# Side-chain requirements of a minibinder against an RPABC4/Spt4 protein

A surface that mixes aromatic rings and small hydrophobic groups with charged side chains poses a chemical problem: a binder must cover the nonpolar area without stranding polar groups away from water. Such a surface occurs on the target, RNA polymerase subunit RPABC4/transcription elongation factor Spt4 from Propionibacteriales.

Target sequence, possibly a single domain: MTRLTVRGRRHDHAGARAYVLDRRITGHDSFRPADLLVEGSPSHRTLARVRVLTLDDLTLVCPLPDQPALTQEWEGVLVLPDTPRATDLPADLAASLAAVGITPDRIEEAQRRYLAGFVAEARPGPTRDARVAVAVSAVRRGLAD

Starting 63-residue minibinder: MSRRERYRRGLRLMISFFKNLIGGAAGLAAENPGDRSPKPITDDLTFQFGMYLAKTQRKLAAA

The two are predicted to dock like this:
Amino acid sequence: MTRLTVRGRRHDHAGARAYVLDRRITGHDSFRPADLLVEGSPSHRTLARVRVLTLDDLTLVCPLPDQPALTQEWEGVLVLPDTPRATDLPADLAASLAAVGITPDRIEEAQRRYLAGFVAEARPGPTRDARVAVAVSAVRRGLAD
Amino acid sequence: MSRRERYRRGLRLMISFFKNLIGGAAGLAAENPGDRSPKPITDDLTFQFGMYLAKTQRKLAAA
């Protein structure tokens, strides 16, 4: 895990709440979530799951849905994963695709890599089950085209 | 097909893919109206699509 001290300032982007960081960060996978630890006042910490994106000269963080609210300006620690992103489909996703007759080779490579991360980000439970269902539906829609 | 044309096609395929993901989340919500899981997924996917569009529209315009 790579830990970076950053300051963020609210700056809505693309119709969503985002925070511009005080430094440009590169070498991260797009859309891969990271943990943000924000120092509260007085002396409490807020943990938020965020997506990190670098657009040209800016790095933005965007909290995932249902994460704690952040102040307009904050200082915190961004914890970036340093492990390579997995490329194999999670077993539960692969099984659900197989149940409807779809093998991974019928899915375009970049799409497979996104889906692997999209499902793997969720721990087992209702959110993960919903992500598997969304992924299967999306693949079926794409193959019907 | 040139390298640029292959790259642009890949961007358009990912745009179509994001639309299918959002559609899948919306369909799941319609099938399971009491389940709150699909709404946060839809919101997150909509943000990712917007960010992807902003990035790729500049790349598609830079001929």

All structures and outcomes described here are computed, and none has been measured. The binder meets the target with two helices. Each variant is compared with the working design, the best sequence up to that point.

## The second helix and its approach

The first variant puts aspartate in place of binder Gln48, which lies against target Phe31, Arg51 and Tyr114 and hydrogen-bonds to that tyrosine. The change is predicted to diminish binding greatly. No reliable pose emerges, perhaps because the shorter, charged side chain cannot span the same gap.

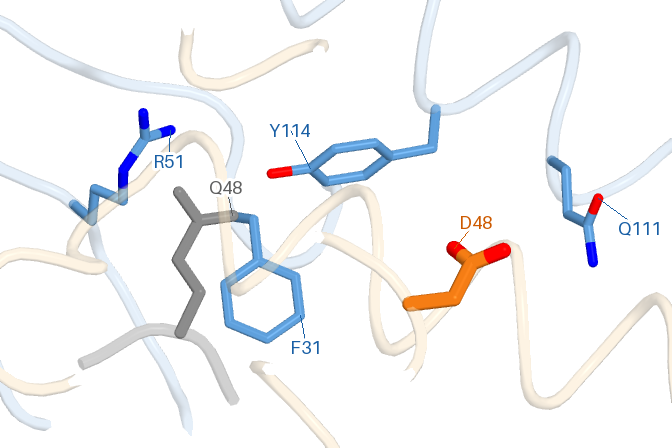
Aspartate (orange) in place of Gln48 (gray) is overlaid on the earlier pose, with target Phe31, Arg51 and Tyr114 in blue. In every panel, a dashed line is a polar contact in that particular model; the text counts only contacts that most of the models share.

Glutamine in place of binder Pro40 alters a residue resting on target Pro65. This variant comes out far behind in the prediction. The glutamine finds no steady partner, the binder shifts, and its Ile41 leaves target Phe118, Ala130 and Arg131. Proline's rigid ring may help position the start of the helix.

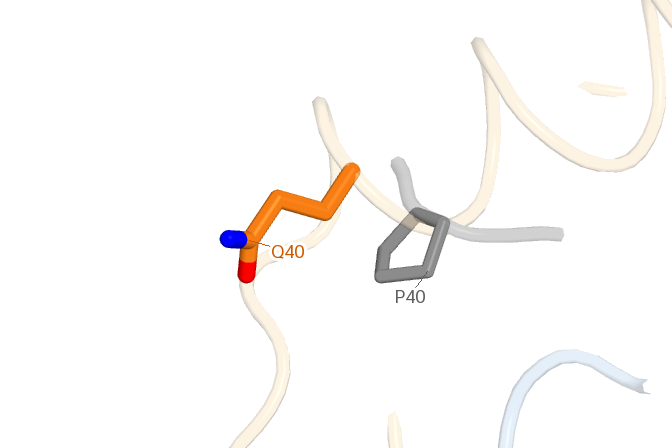
Glutamine in place of Pro40 is shown with the old binder laid onto the new pose.

Binder Tyr52 touches target Phe31. With lysine in its place, the design is predicted to bind much more weakly and cannot be placed with confidence. A charge may be costly beside this aromatic surface.

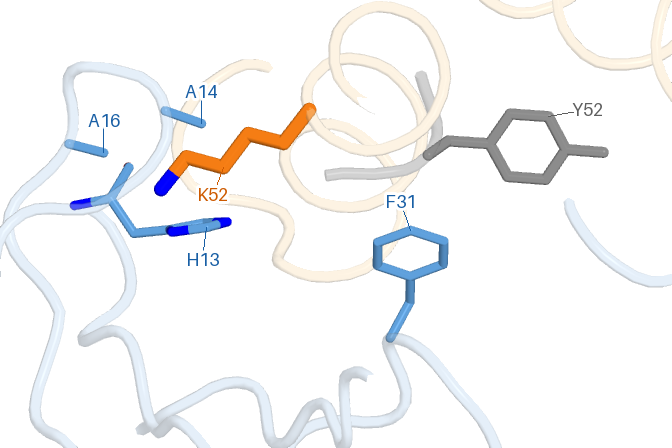
Lysine in place of Tyr52 is overlaid on the earlier pose near target His13 and Phe31.

Leucine in place of binder Met51 changes a side chain nestled among target His13, Phe31, Leu53 and Leu55. The calculation strongly disfavors it and yields no dependable complex. Both residues are hydrophobic, so the patch probably needs methionine's flexible, unbranched shape.

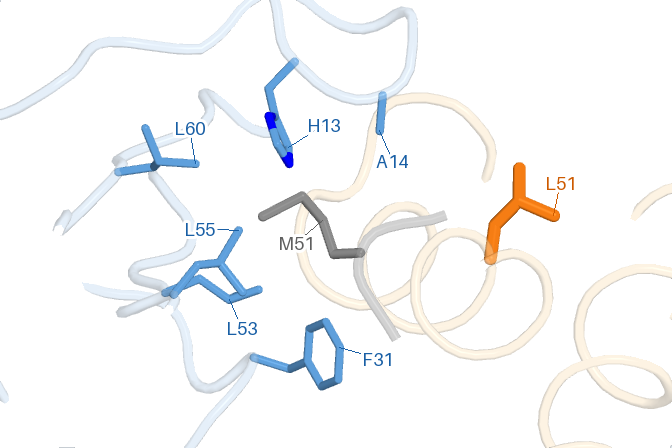
Leucine in place of Met51 is overlaid on the earlier pose among target His13, Phe31, Leu53 and Leu55.

## The middle of the interface

Asparagine in place of binder Gly24 adds a side chain where the first helix grazes target Val134, Ser137 and Arg141. The variant is predicted to bind far worse. Its placement is uncertain, and there may simply be too little room for the added atoms.

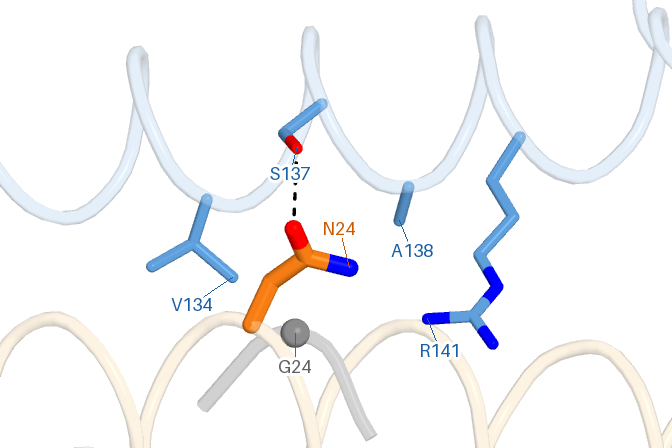
Asparagine in place of Gly24 appears beside target Val134, Ser137 and Arg141.

Arginine in place of binder Gln48 revisits the contact with target Phe31, Arg51 and Tyr114. It is predicted to boost binding and enters the working design. The arginine keeps Phe31 and forms a salt bridge with target Glu121, while binder Phe49 gains target Tyr114, Phe118 and Val134. These gains apparently outweigh the nearby positive charges of target Arg51 and Arg131 and some lost contacts, including the salt bridge from binder Asp44 to Arg131.

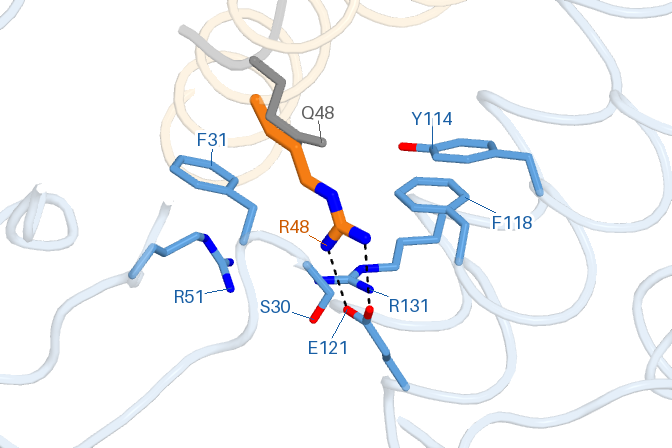
Arginine in place of Gln48 is drawn with target Phe31, Arg51, Glu121 and Arg131.

## Contacts along the target's helices

Binder Phe17 lies against target Gln111, Tyr114 and Leu115. Leucine in its place comes out far behind in the prediction. It touches the same residues, but the pose moves and binder Phe49 loses target Tyr114 and Phe118. The larger, flat ring may set the alignment of both binder helices.

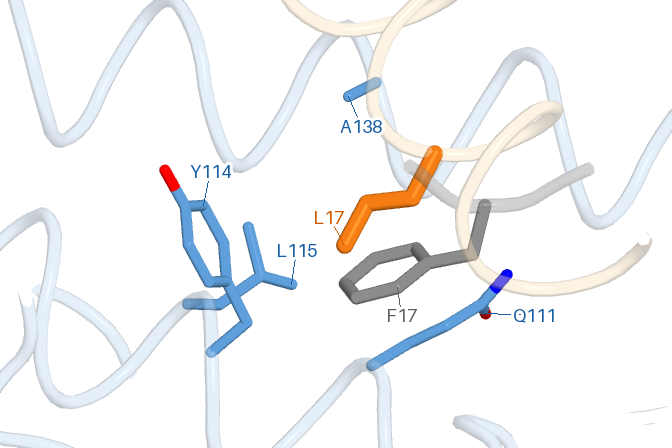
Leucine in place of Phe17 faces target Gln111, Tyr114 and Leu115.

Tyrosine in place of binder Leu45 enlarges a residue that now contacts target Phe118 and Arg131. This change is predicted to diminish binding sharply, leaving no trustworthy pose. The rigid, hydroxyl-bearing ring plausibly fits poorly in a space suited to leucine.

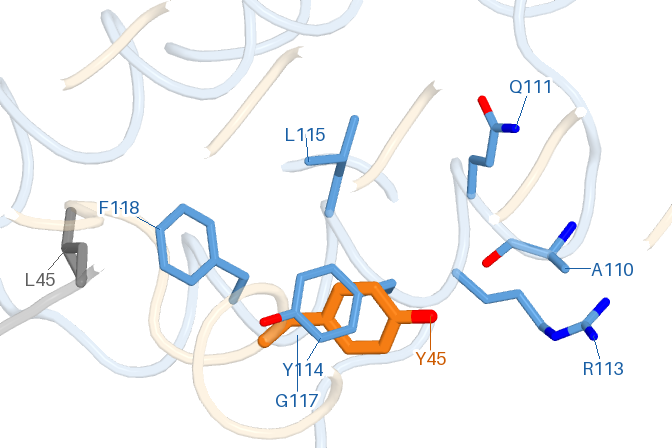
Tyrosine in place of Leu45 is overlaid on the earlier pose near target Tyr114 and Phe118.

Valine in place of binder Leu28 shortens the side chain covering target Ala130 and Ala133. The variant is strongly disfavored by the calculation, and its orientation is unresolved. Valine may fall short of these small residues, and its branching next to the backbone also suits a helix less well.

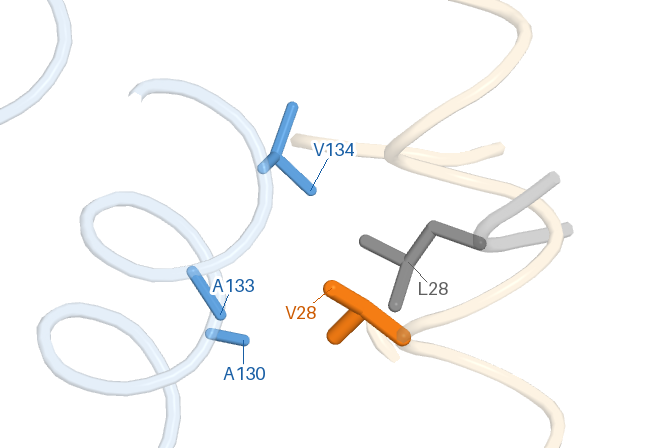
Valine in place of Leu28 appears with target Ala130, Ala133 and Val134.

Lysine in place of binder Arg48 preserves the charge of a residue that touches target Phe31 and pairs with Glu121. The design is predicted to bind much more weakly, with no reliable pose. Positive charge alone thus seems insufficient, and arginine's reach and flat, hydrogen-bonding guanidinium group probably matter.

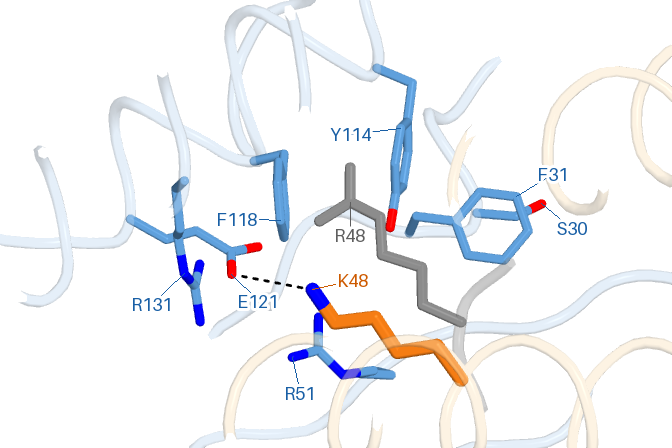
Lysine in place of Arg48 is drawn with target Phe31, Tyr114 and Glu121.

Glutamate in place of binder Leu45 brings an acid to the contact with target Phe118 and Arg131. It is predicted to bind far worse, and no clear arrangement emerges. Although it could in principle pair with the arginine, this result and the tyrosine variant suggest a need for a moderately sized nonpolar group.

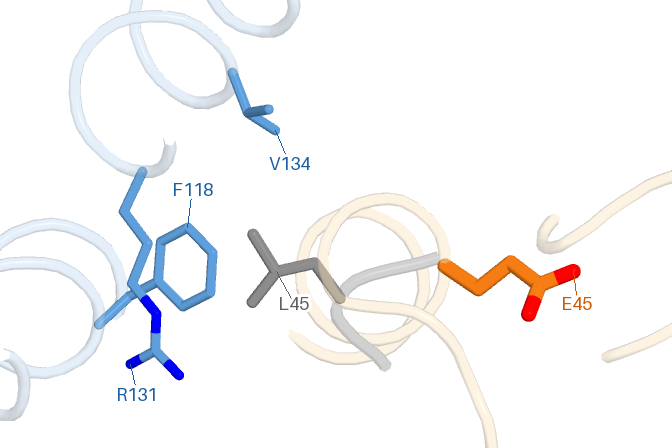
Glutamate in place of Leu45 is shown near target Phe118, Arg131 and Val134.

## The first helix and its edges

Binder Leu13 only brushes target Glu108 and Gln111. Tyrosine in its place comes out far behind in the prediction. The ring settles against both residues, but a salt bridge between binder Arg58 and target Asp56 disappears. That distant loss may contribute, though the contacts do not clearly explain so large an effect.

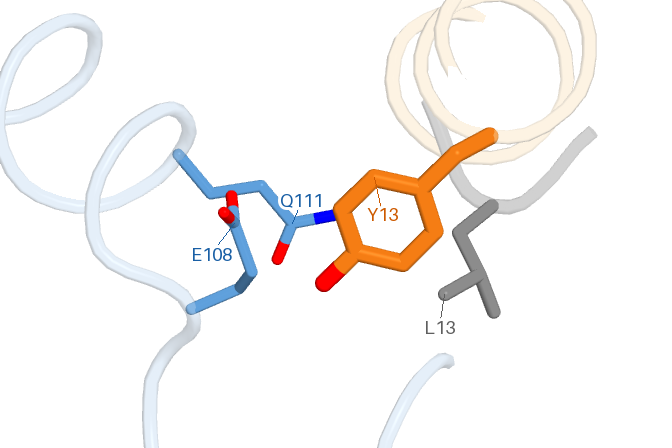
Tyrosine in place of Leu13 lies beside target Glu108 and Gln111.

Glutamine in place of binder Gly27 adds a side chain at a position scarcely in contact with target Arg141. The variant is predicted to bind more tightly and becomes the working design. The glutamine hydrogen-bonds to target Ser137 and Arg141, suggesting that its amide reaches polar partners that glycine leaves unused.

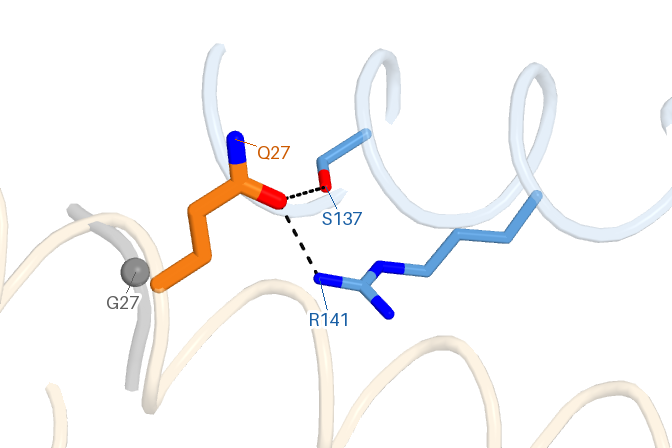
Glutamine in place of Gly27 is drawn with target Ser137 and Arg141.

Tyrosine in place of binder Asn20 alters a contact with target Ala138 and Arg141. It is disfavored by the calculation. The tyrosine keeps both neighbors, reaches target Gly142 and hydrogen-bonds to Asp145, while binder Phe17 gains target Ala138 and Val139 but loses Tyr114. Losing that aromatic contact may cost more than the additions return.

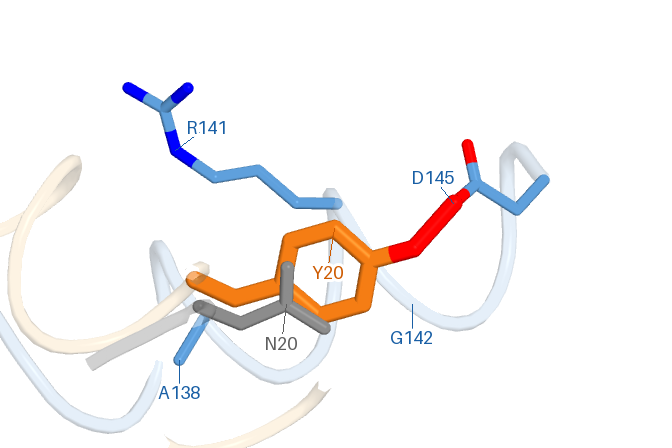
Tyrosine in place of Asn20 appears with target Ala138, Arg141, Gly142 and Asp145.

Tyrosine in place of binder Phe17 adds a hydroxyl to the ring that meets target Gln111, Tyr114 and Leu115. The change is predicted to diminish binding greatly. The ring trades Leu115 for target Ala110, the pose shifts, and binder Leu21 loses target Ala138. Together with the leucine variant, this suggests a site sensitive to both size and polarity.

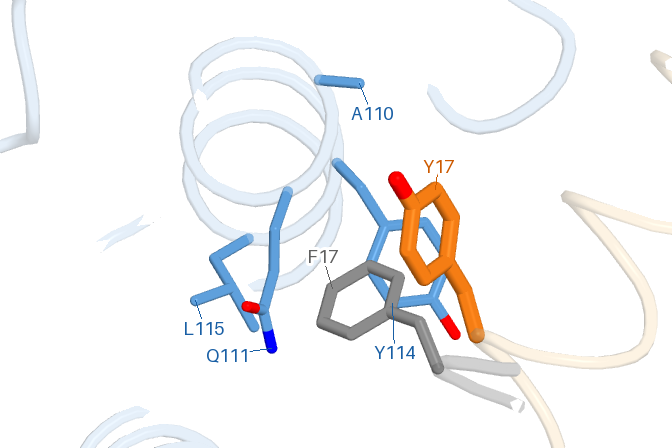
Tyrosine in place of Phe17 is shown among target Ala110, Gln111, Tyr114 and Leu115.

## The second helix beside target Tyr114

In the working design, binder Tyr52 now rests on target Tyr114. Aspartate in its place is predicted to bind far worse and gives no dependable pose. As with lysine, the likely cost is partly burying a charge near aromatic rings.

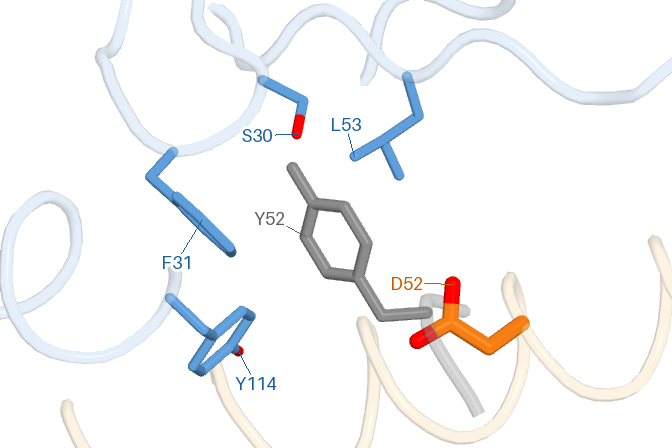
Aspartate in place of Tyr52 is drawn with target Ser30, Phe31, Leu53 and Tyr114.

Asparagine in place of binder Tyr52 puts a neutral amide at the same contact with target Tyr114. It comes out ahead in the prediction and is kept. The asparagine both touches and hydrogen-bonds to Tyr114. Binder Arg48 gains its own hydrogen bond to that tyrosine and a contact with target Phe118, and binder Phe47 reaches target Ala14. The contrast with similarly sized aspartate suggests that neutrality or the ability to donate a hydrogen bond matters here.

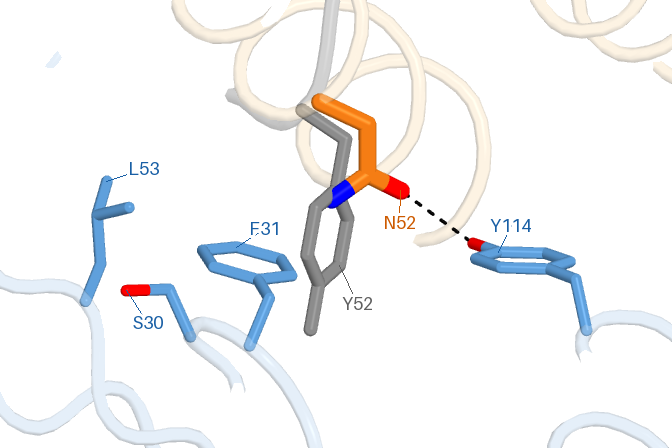
Asparagine in place of Tyr52 is drawn with target Ser30, Phe31, Leu53 and Tyr114.

## The whole interface

The best design carries arginine in place of Gln48, glutamine in place of Gly27 and asparagine in place of Tyr52. It is predicted to bind far better than the starting design, with a confidently modelled interface.

Final sequence: MSRRERYRRGLRLMISFFKNLIGGAAQLAAENPGDRSPKPITDDLTFRFGMNLAKTQRKLAAA

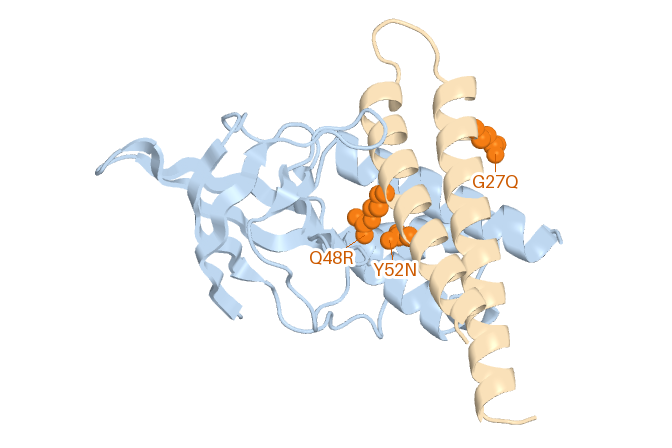
The final complex shows the target in pale blue and the binder in pale orange, with side chains that differ from the start as orange spheres.

The predictions favor a closely fitted hydrophobic core. On the binder, this means phenylalanine at 17 against target Tyr114 and Leu115, leucine at 28 over target Ala130 and Ala133, leucine at 45 against target Phe118, and methionine at 51 beside target Phe31 and Leu53. Binder Phe18, Leu21, Phe47 and Phe49 extend this surface, although no variant tests them.

Around that core, the calculation favors polar binder residues with suitable reach: arginine at 48 for target Glu121 and Tyr114, glutamine at 27 for target Ser137 and Arg141, and neutral asparagine at 52 for target Tyr114. It also prefers binder Gly24 and Pro40 to the alternatives tried.

The predictions argue against aspartate or lysine at binder positions 48 and 52, glutamate at 45, and tyrosine at 13, 17, 20 or 45, even where the ring adds contacts. Conservative changes at 17, 28, 48 and 51 are all strongly disfavored, so this target appears to select for the shape of a side chain as well as its chemical class.